User: The target, bacterial ApaG, has a strand arginine that a nanobody meets with an aspartate. How does the interface look in these sequences?

Target: MNTSSLGDNIQIHIETAYLNEQSDPEAHRYVFSYHITITNHNSFPVQLISRRWVITDGNEQIQEVMGEGVVGEQPVIQPGESYSYTSGTVLPTEVGSMQGHYAMVSEALGEFIAPIPPFTLALPNALH

Starting nanobody: EVQLVESGGGLVQAGGSLRLSCVASGILAAFLNAAWYRQPPGNERDWVATISLSSTKYADSVKGRFTVSRDNAKNTLYLQMNSLEPEDTATYYCWDDTYDIWGQGTLVTVSS

Structure prediction before any mutation:
């Protein structure tokens, strides 16, 4: 069994928003939220252990973040079920992107990575 | 380069109140998901309260007595602690989810 295929059965859906009330464009602070839904299409439970983010701003500056869990949790996601959470980040620019991965574990097959595809963070009219 | 600094701890009589602050430094700080933890002397660090973009949550032992809040303009997280009990004696730490970073802690001692 190839453990890399375990990540192929983890579906990641992402919705983003610009948080105008928490932002301060005059100070070059643009706050975004992201709501992530993680669905386990494997036949066995998986547990989210950690995340890694690569955050790229509109000036192509990169920030990496690694941390245990998400929002203070390391959820166990049962077969066919989903786990959702909302978090966010601050960019110094009106546009940027995020990508990364979750490190996960299953008791049956051990540790594996679920890639997070790149997604855009942008103000509503930043891209015309 | 984001750093967290707690303050506001000290000695207080049982039944008293304290307000803790946690200031985040750095241009990109925002406390979007954040929490307070505490470590009683000789014990492990325990969760106290969480503030997220949409809600707050509290440990059962502090519900109704403690309130977590934030002021985004000041990049500051607060913990208002009322009706303090000797069992609340601990070093209190703030934590930021975005960067997975901790402050150095502020000591609260509640005397009977």

Expert: Numbering sequentially along each chain, that is target R51, salt-bridged to D97 in the binder's CDR3. CDR1 lies across the target's stretch from T86 to P92, and CDR2 reaches target L19. Every structure and binding outcome here is computed, not measured.

User: Binder L53, in CDR2, rests against target L19. Is binding lost with L53F?

Expert: No, a gain is predicted, making this the best design so far. F53 keeps target L19 and adds S33, T86 and S87, while binder K57 gains a salt bridge to target E73. The broader ring probably covers this surface better.

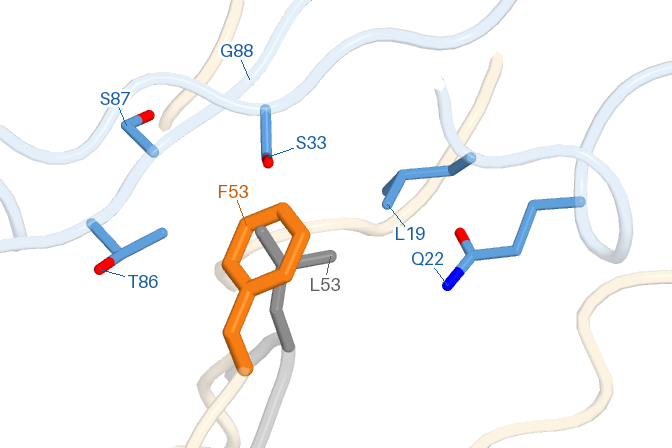
L53F near target L19, S33, T86 and S87, with the old side chain gray, the new one orange and target residues blue. The close-ups each come from a single predicted structure, whose polar contacts are dashed; the discussion ignores those that don't recur across predictions.

User: Binder L32, in CDR1, lies against target V31, G88 and T89. Does L32M make a weaker binder?

Expert: Yes, a weaker one in the prediction. M32 touches target L19 and G88 but leaves V31 and T89. Branched leucine may fit here better than flexible methionine.

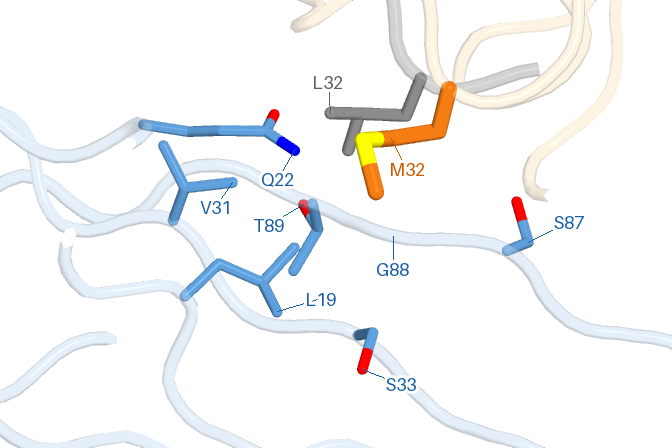
L32M near target L19, V31, G88 and T89.

User: Binder Y99, in CDR3, leans on target Q63. After Y99R, is binding more or less avid?

Expert: Apparently neither; predicted binding is about unchanged, so Y99 stays. R99 hydrogen-bonds to target Q63, while binder D97 and T98 lose hydrogen bonds, so gains and losses may cancel.

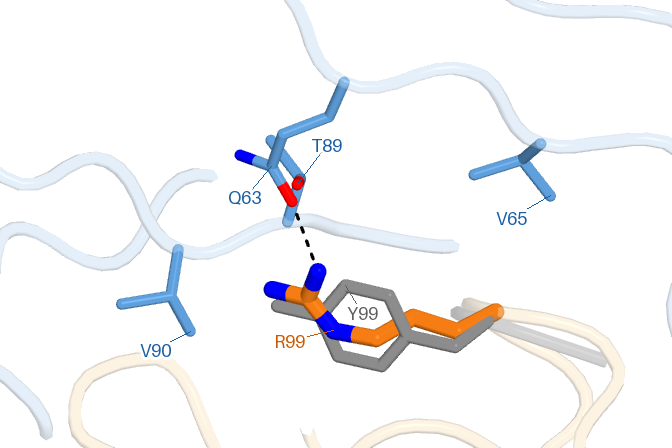
Y99R near target Q63 and V65.

User: Binder L28, in CDR1, touches target V90 and P92; S54, in CDR2, has no steady contact. How would you describe the impact of L28N+S54G?

Expert: Strongly negative, the prediction says. N28 keeps target V90 but loses P92, and G54 still has no lasting partner. A polar amide may suit that nonpolar patch poorly, though glycine could also loosen CDR2.

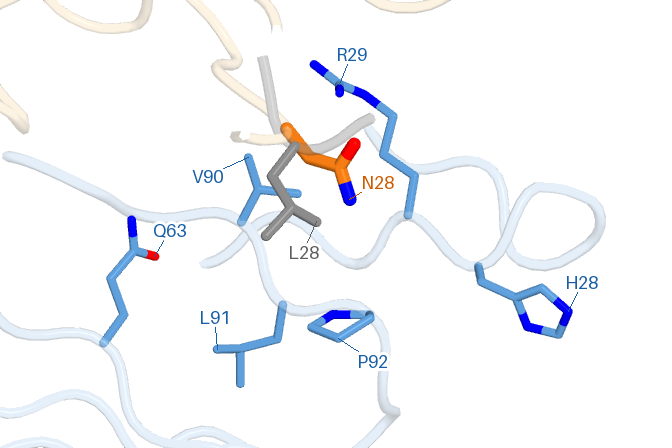
L28N near target V90 and P92.

User: Binder A30, in CDR1, grazes target R29 and V90. In CDR3, T98 touches target T89 and hydrogen-bonds to the G88 backbone, while Y99 meets Q63. Is binding lost with A30K+T98Y+Y99Q?

Expert: Yes, predicted binding declines sharply. The candidate has no reliable placement, so its contacts are unreadable and no single swap can be blamed.

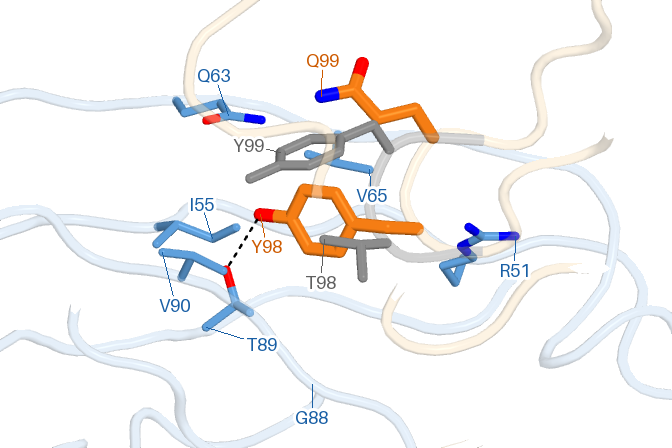
T98Y and Y99Q near target Q63, G88 and T89.

User: Does T98V alone, at that contact with target G88 and T89, make a weaker binder?

Expert: Yes, it is predicted to be weaker. V98 loses both partners, and its backbone bonds to target R51 instead. Valine lacks threonine's hydroxyl and, in this setting, seems to gain no packing in return.

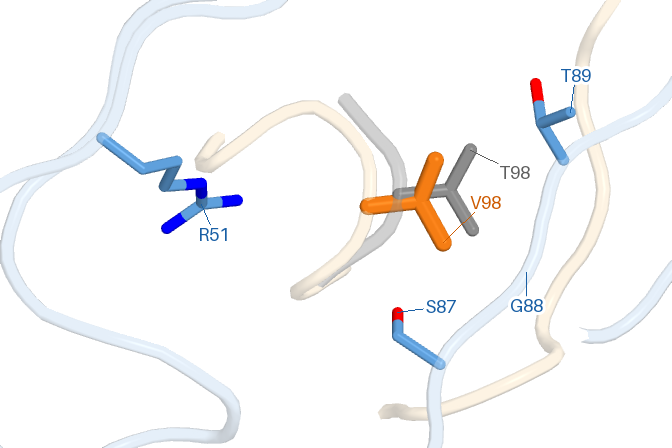
T98V near target R51, G88 and T89.

User: Binder N33, in CDR1, touches target V71 and bonds to the T86 backbone. K57, in CDR2, pairs with target E73, and W95, in CDR3, covers target V71 and G72. After N33Y+K57N+W95M, is binding more or less avid?

Expert: Far less avid, by the prediction, with no trustworthy arrangement of the complex. Crowding at position 33, the lost charge or the lost ring could each contribute.

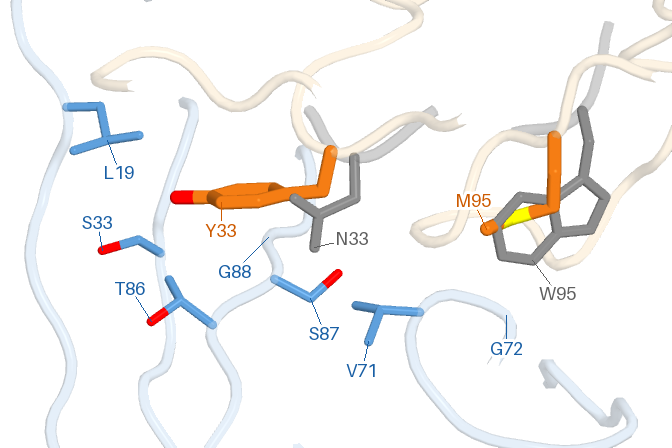
N33Y and W95M near target V71, G72 and T86.

User: Binder A30 only brushes target R29 and V90. What is the impact of A30G?

Expert: Most likely very negative, as modelled. G30 brushes only target R29, and binder I27 loses its backbone bond to that residue. Such small contact changes hardly explain the drop; glycine may make CDR1 too flexible.

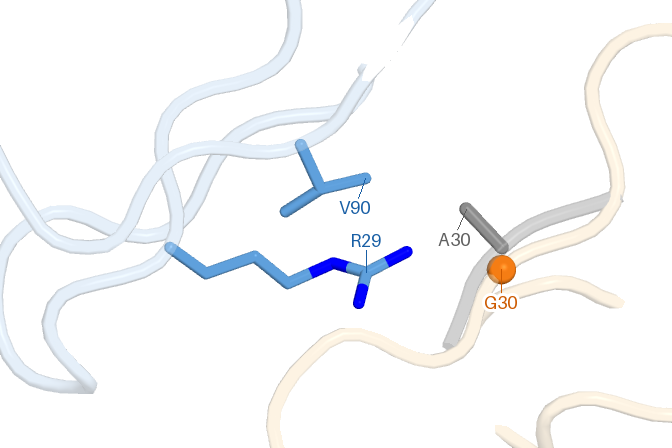
A30G near target R29 and V90.

User: Is binding lost with L28Y, where the binder's leucine meets target V90 and P92?

Expert: Yes, predicted binding declines. Y28 just skims target V90 and leaves P92, and the binder's K57 salt bridge disappears. The ring probably fits this patch less snugly.

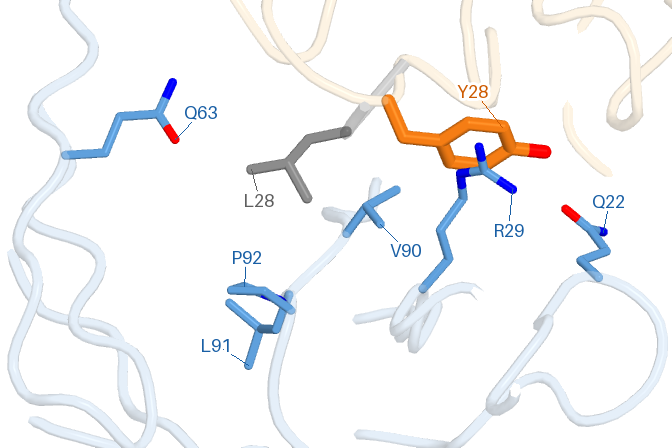
L28Y near target V90 and P92.

User: Does L28Y+Y99T, which also replaces the binder tyrosine against target Q63, make a weaker binder?

Expert: Yes, weaker than the best design so far, in the prediction. Y28 now reaches target Q63 and P92 but not V90, and T99 only grazes target V65. Shortening position 99 apparently fails to rescue L28Y.

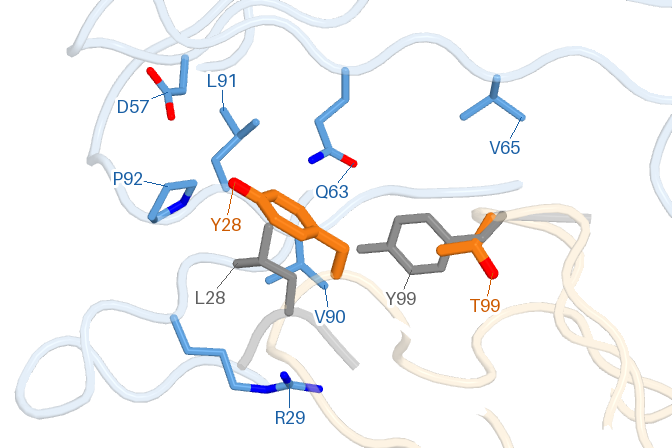
L28Y and Y99T near target Q63, V65, V90 and P92.

User: Binder N33 and T98 hydrogen-bond to the target backbone at T86 and G88, respectively. After N33V+T98V, is binding more or less avid?

Expert: More avid, the prediction suggests, and both swaps are kept. V33 nestles against target V71 and S87, V98 against target G88 and T89, and binder D100 gains a salt bridge to target R51. Since T98V alone fares worse, N33V or the pairing seems responsible, perhaps through closer nonpolar packing.

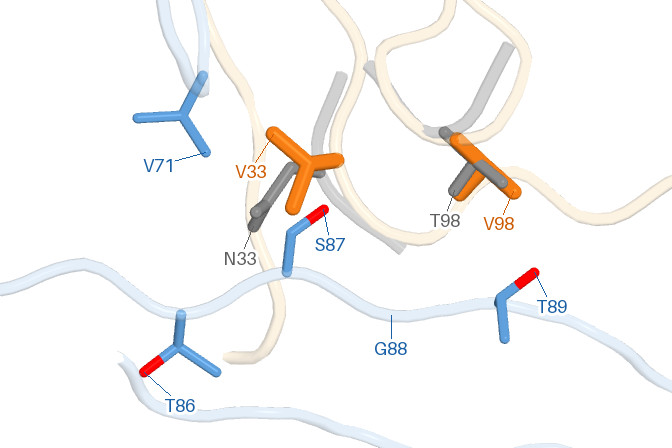
N33V and T98V near target V71, S87, G88 and T89.

User: With binder V33 against target V71 and S87, how would you describe the impact of V33H?

Expert: Heavily negative, as computed. H33 keeps target V71 but loses S87, and CDR1's backbone bonds to target R29 vanish. The larger, polar ring probably displaces the loop.

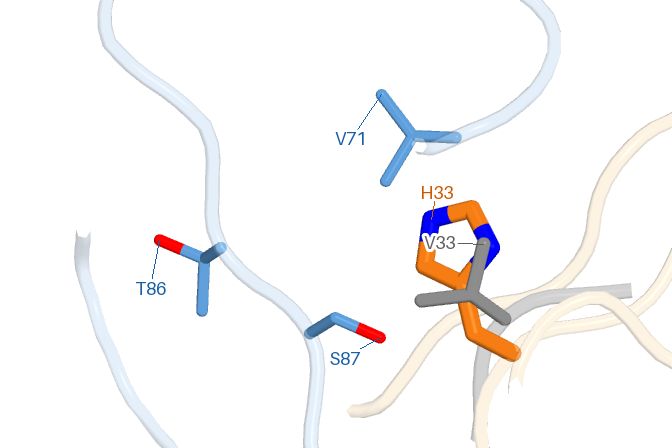
V33H near target V71, T86 and S87.

User: Binder F53 covers target L19, S33, T86 and S87. Is binding lost with F53R?

Expert: Yes, a steep decline is predicted. R53 retains only target L19. A flexible, charged chain seems a poor substitute for a flat ring on this uncharged surface.

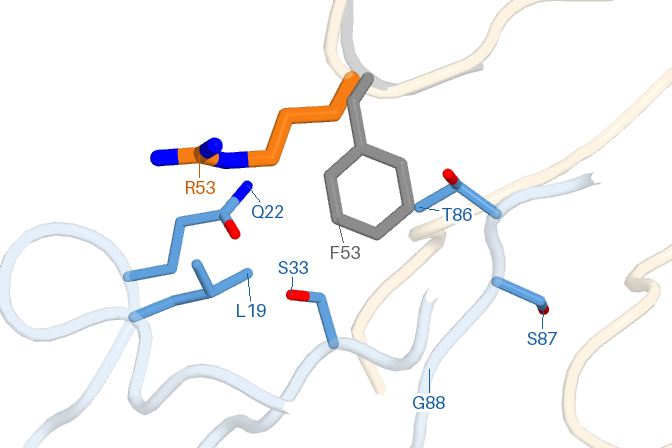
F53R near target L19, S33, T86 and S87.

User: Binder L28 meets target V90 and P92, and L32 meets target V31, G88 and T89. Does L28I+L32R make a weaker binder?

Expert: Yes, far weaker in the prediction, which finds no dependable way to dock it. Burying a charge at position 32 is a plausible cause, but L28I may contribute.

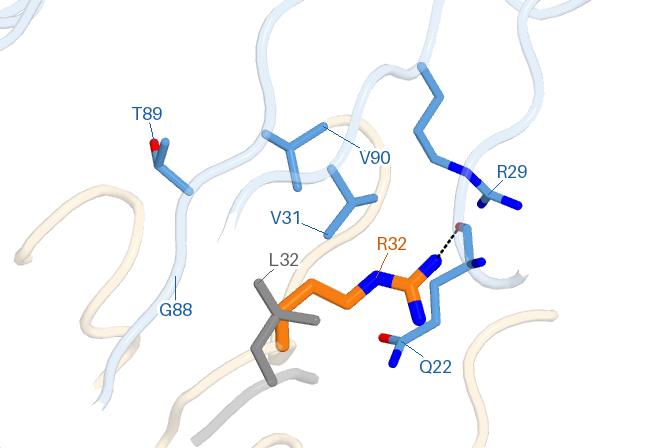
L32R near target V31, G88 and T89.

User: Binder I27, in CDR1, bonds through its backbone to target R29, and Y99 touches target Q63. D100, in CDR3, salt-bridges target R51 and touches M66 and G67. After I27R+Y99R+D100G, is binding more or less avid?

Expert: More avid, according to the prediction, so this candidate becomes the best design so far. R27 keeps the backbone bond, R99 brushes target V65 and V90, and G100 brushes target R51, V65 and M66. With the salt bridge gone and other CDR3 packing lost, the contacts do not explain the gain, and no swap can be singled out.

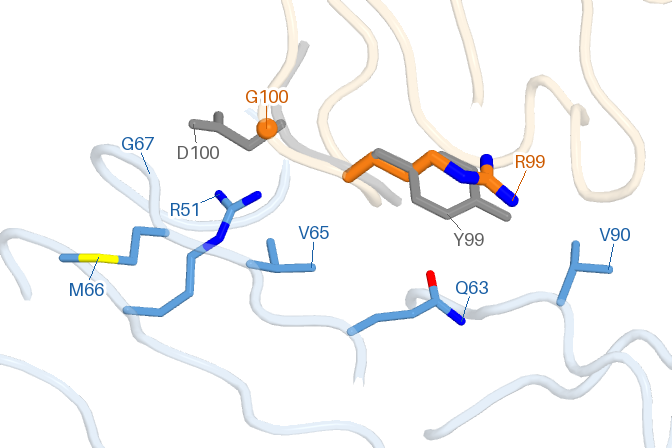
Y99R and D100G near target R51, Q63, V65 and M66.

User: Binder R27 has that backbone bond to target R29. D97 salt-bridges target R51 and hydrogen-bonds to it and to the V71 backbone. What is the impact of R27T+D97Q?

Expert: Very negative, most likely, with no convincing complex predicted. Neutral glutamine cannot replace the charge pairing with target R51, which makes D97Q the likelier cause, although it is not tried alone.

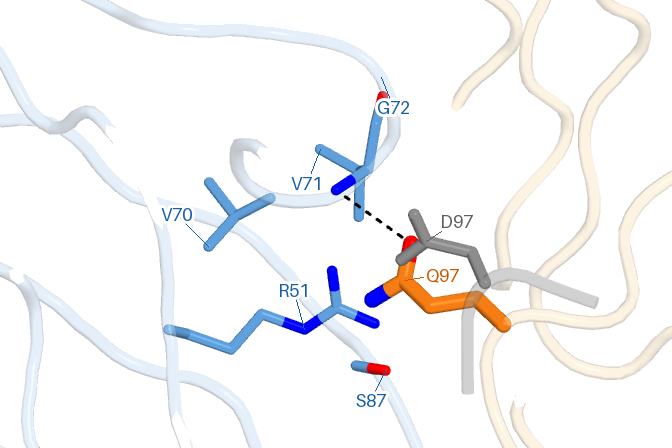
D97Q near target R51 and V71.

User: Is binding lost with A30L, where the binder's alanine grazes target R29 and V90?

Expert: No, predicted binding improves, and the swap is kept. L30 settles against target V90, and binder L28 gains contact with target R29. The added nonpolar packing seems to outweigh the loss of CDR1's backbone bonds to that arginine.

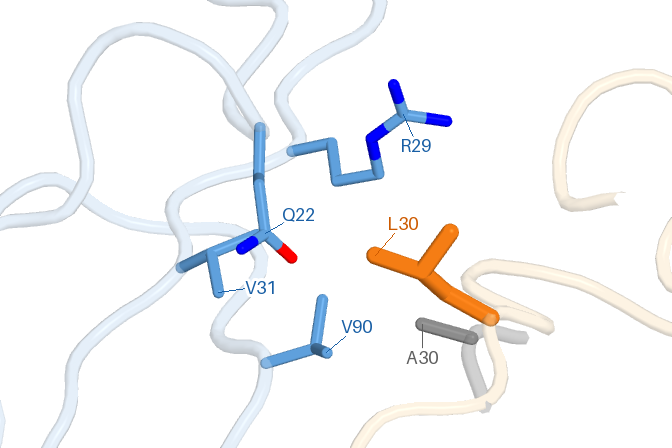
A30L near target R29 and V90.

User: Binder V98 now rests on target G88. Does V98N make a weaker binder?

Expert: Yes, a weaker one, as modelled. N98 still touches target G88 and adds hydrogen bonds to its backbone and to S87. These may not repay the cost of stripping water from the amide.

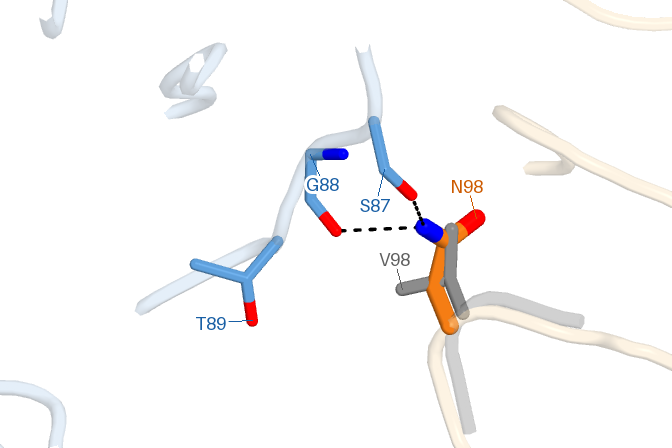
V98N near target S87, G88 and T89.

User: Binder F53 now lies across target L19, T86 and S87. After F53W, is binding more or less avid?

Expert: Apparently neither; the prediction is about level, so F53 stays. W53 touches the same residues, suggesting that phenylalanine already covers the useful surface.

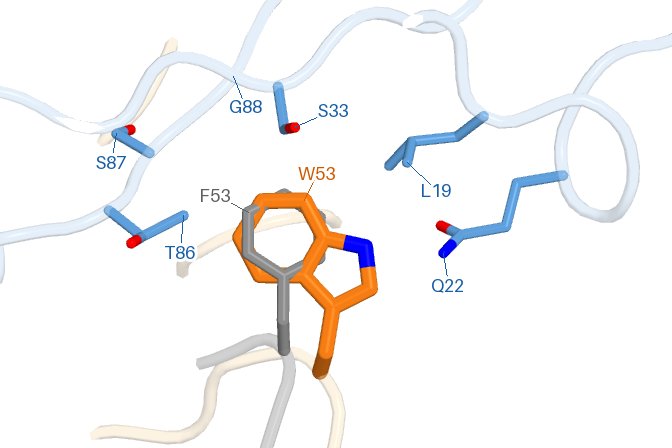
F53W near target L19, T86 and S87.

User: Which candidate is best overall?

Expert: The one carrying I27R+A30L+N33V+L53F+T98V+Y99R+D100G, predicted to bind far better than the start, with a confidently modelled interface.

Its sequence: EVQLVESGGGLVQAGGSLRLSCVASGRLALFLVAAWYRQPPGNERDWVATISFSSTKYADSVKGRFTVSRDNAKNTLYLQMNSLEPEDTATYYCWDDVRGIWGQGTLVTVSS

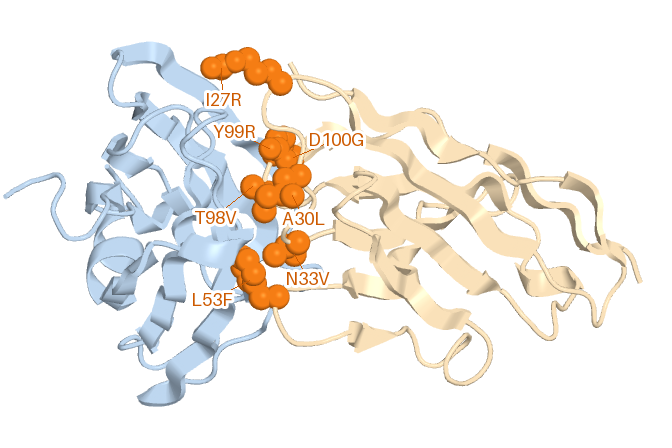
The final complex, with the target pale blue, the binder pale orange and side chains that differ from the start as orange spheres.

User: What does this target want from a binder?

Expert: The predictions favor nonpolar coverage alongside a few charge pairs. In CDR1, they favor leucines at 28 and 30 against target V90, leucine at 32 against target V31, G88 and T89, and compact valine at 33 against target V71 and S87. Binder position 53 suits an aromatic ring over target L19, T86 and S87. Valine at 98 suits target G88 when accompanied by binder V33.

The best design also keeps binder D97 paired with target R51, K57 with target E73, and W95 against target G67, though none is swapped alone. Binder position 99 tolerates tyrosine or arginine, and the acid at 100 appears dispensable.

The predictions disfavor tyrosine at binder position 28, glycine at 30, methionine at 32, histidine at 33, arginine at 53 and asparagine at 98, where extra hydrogen bonds do not make up for losing the nonpolar side chain.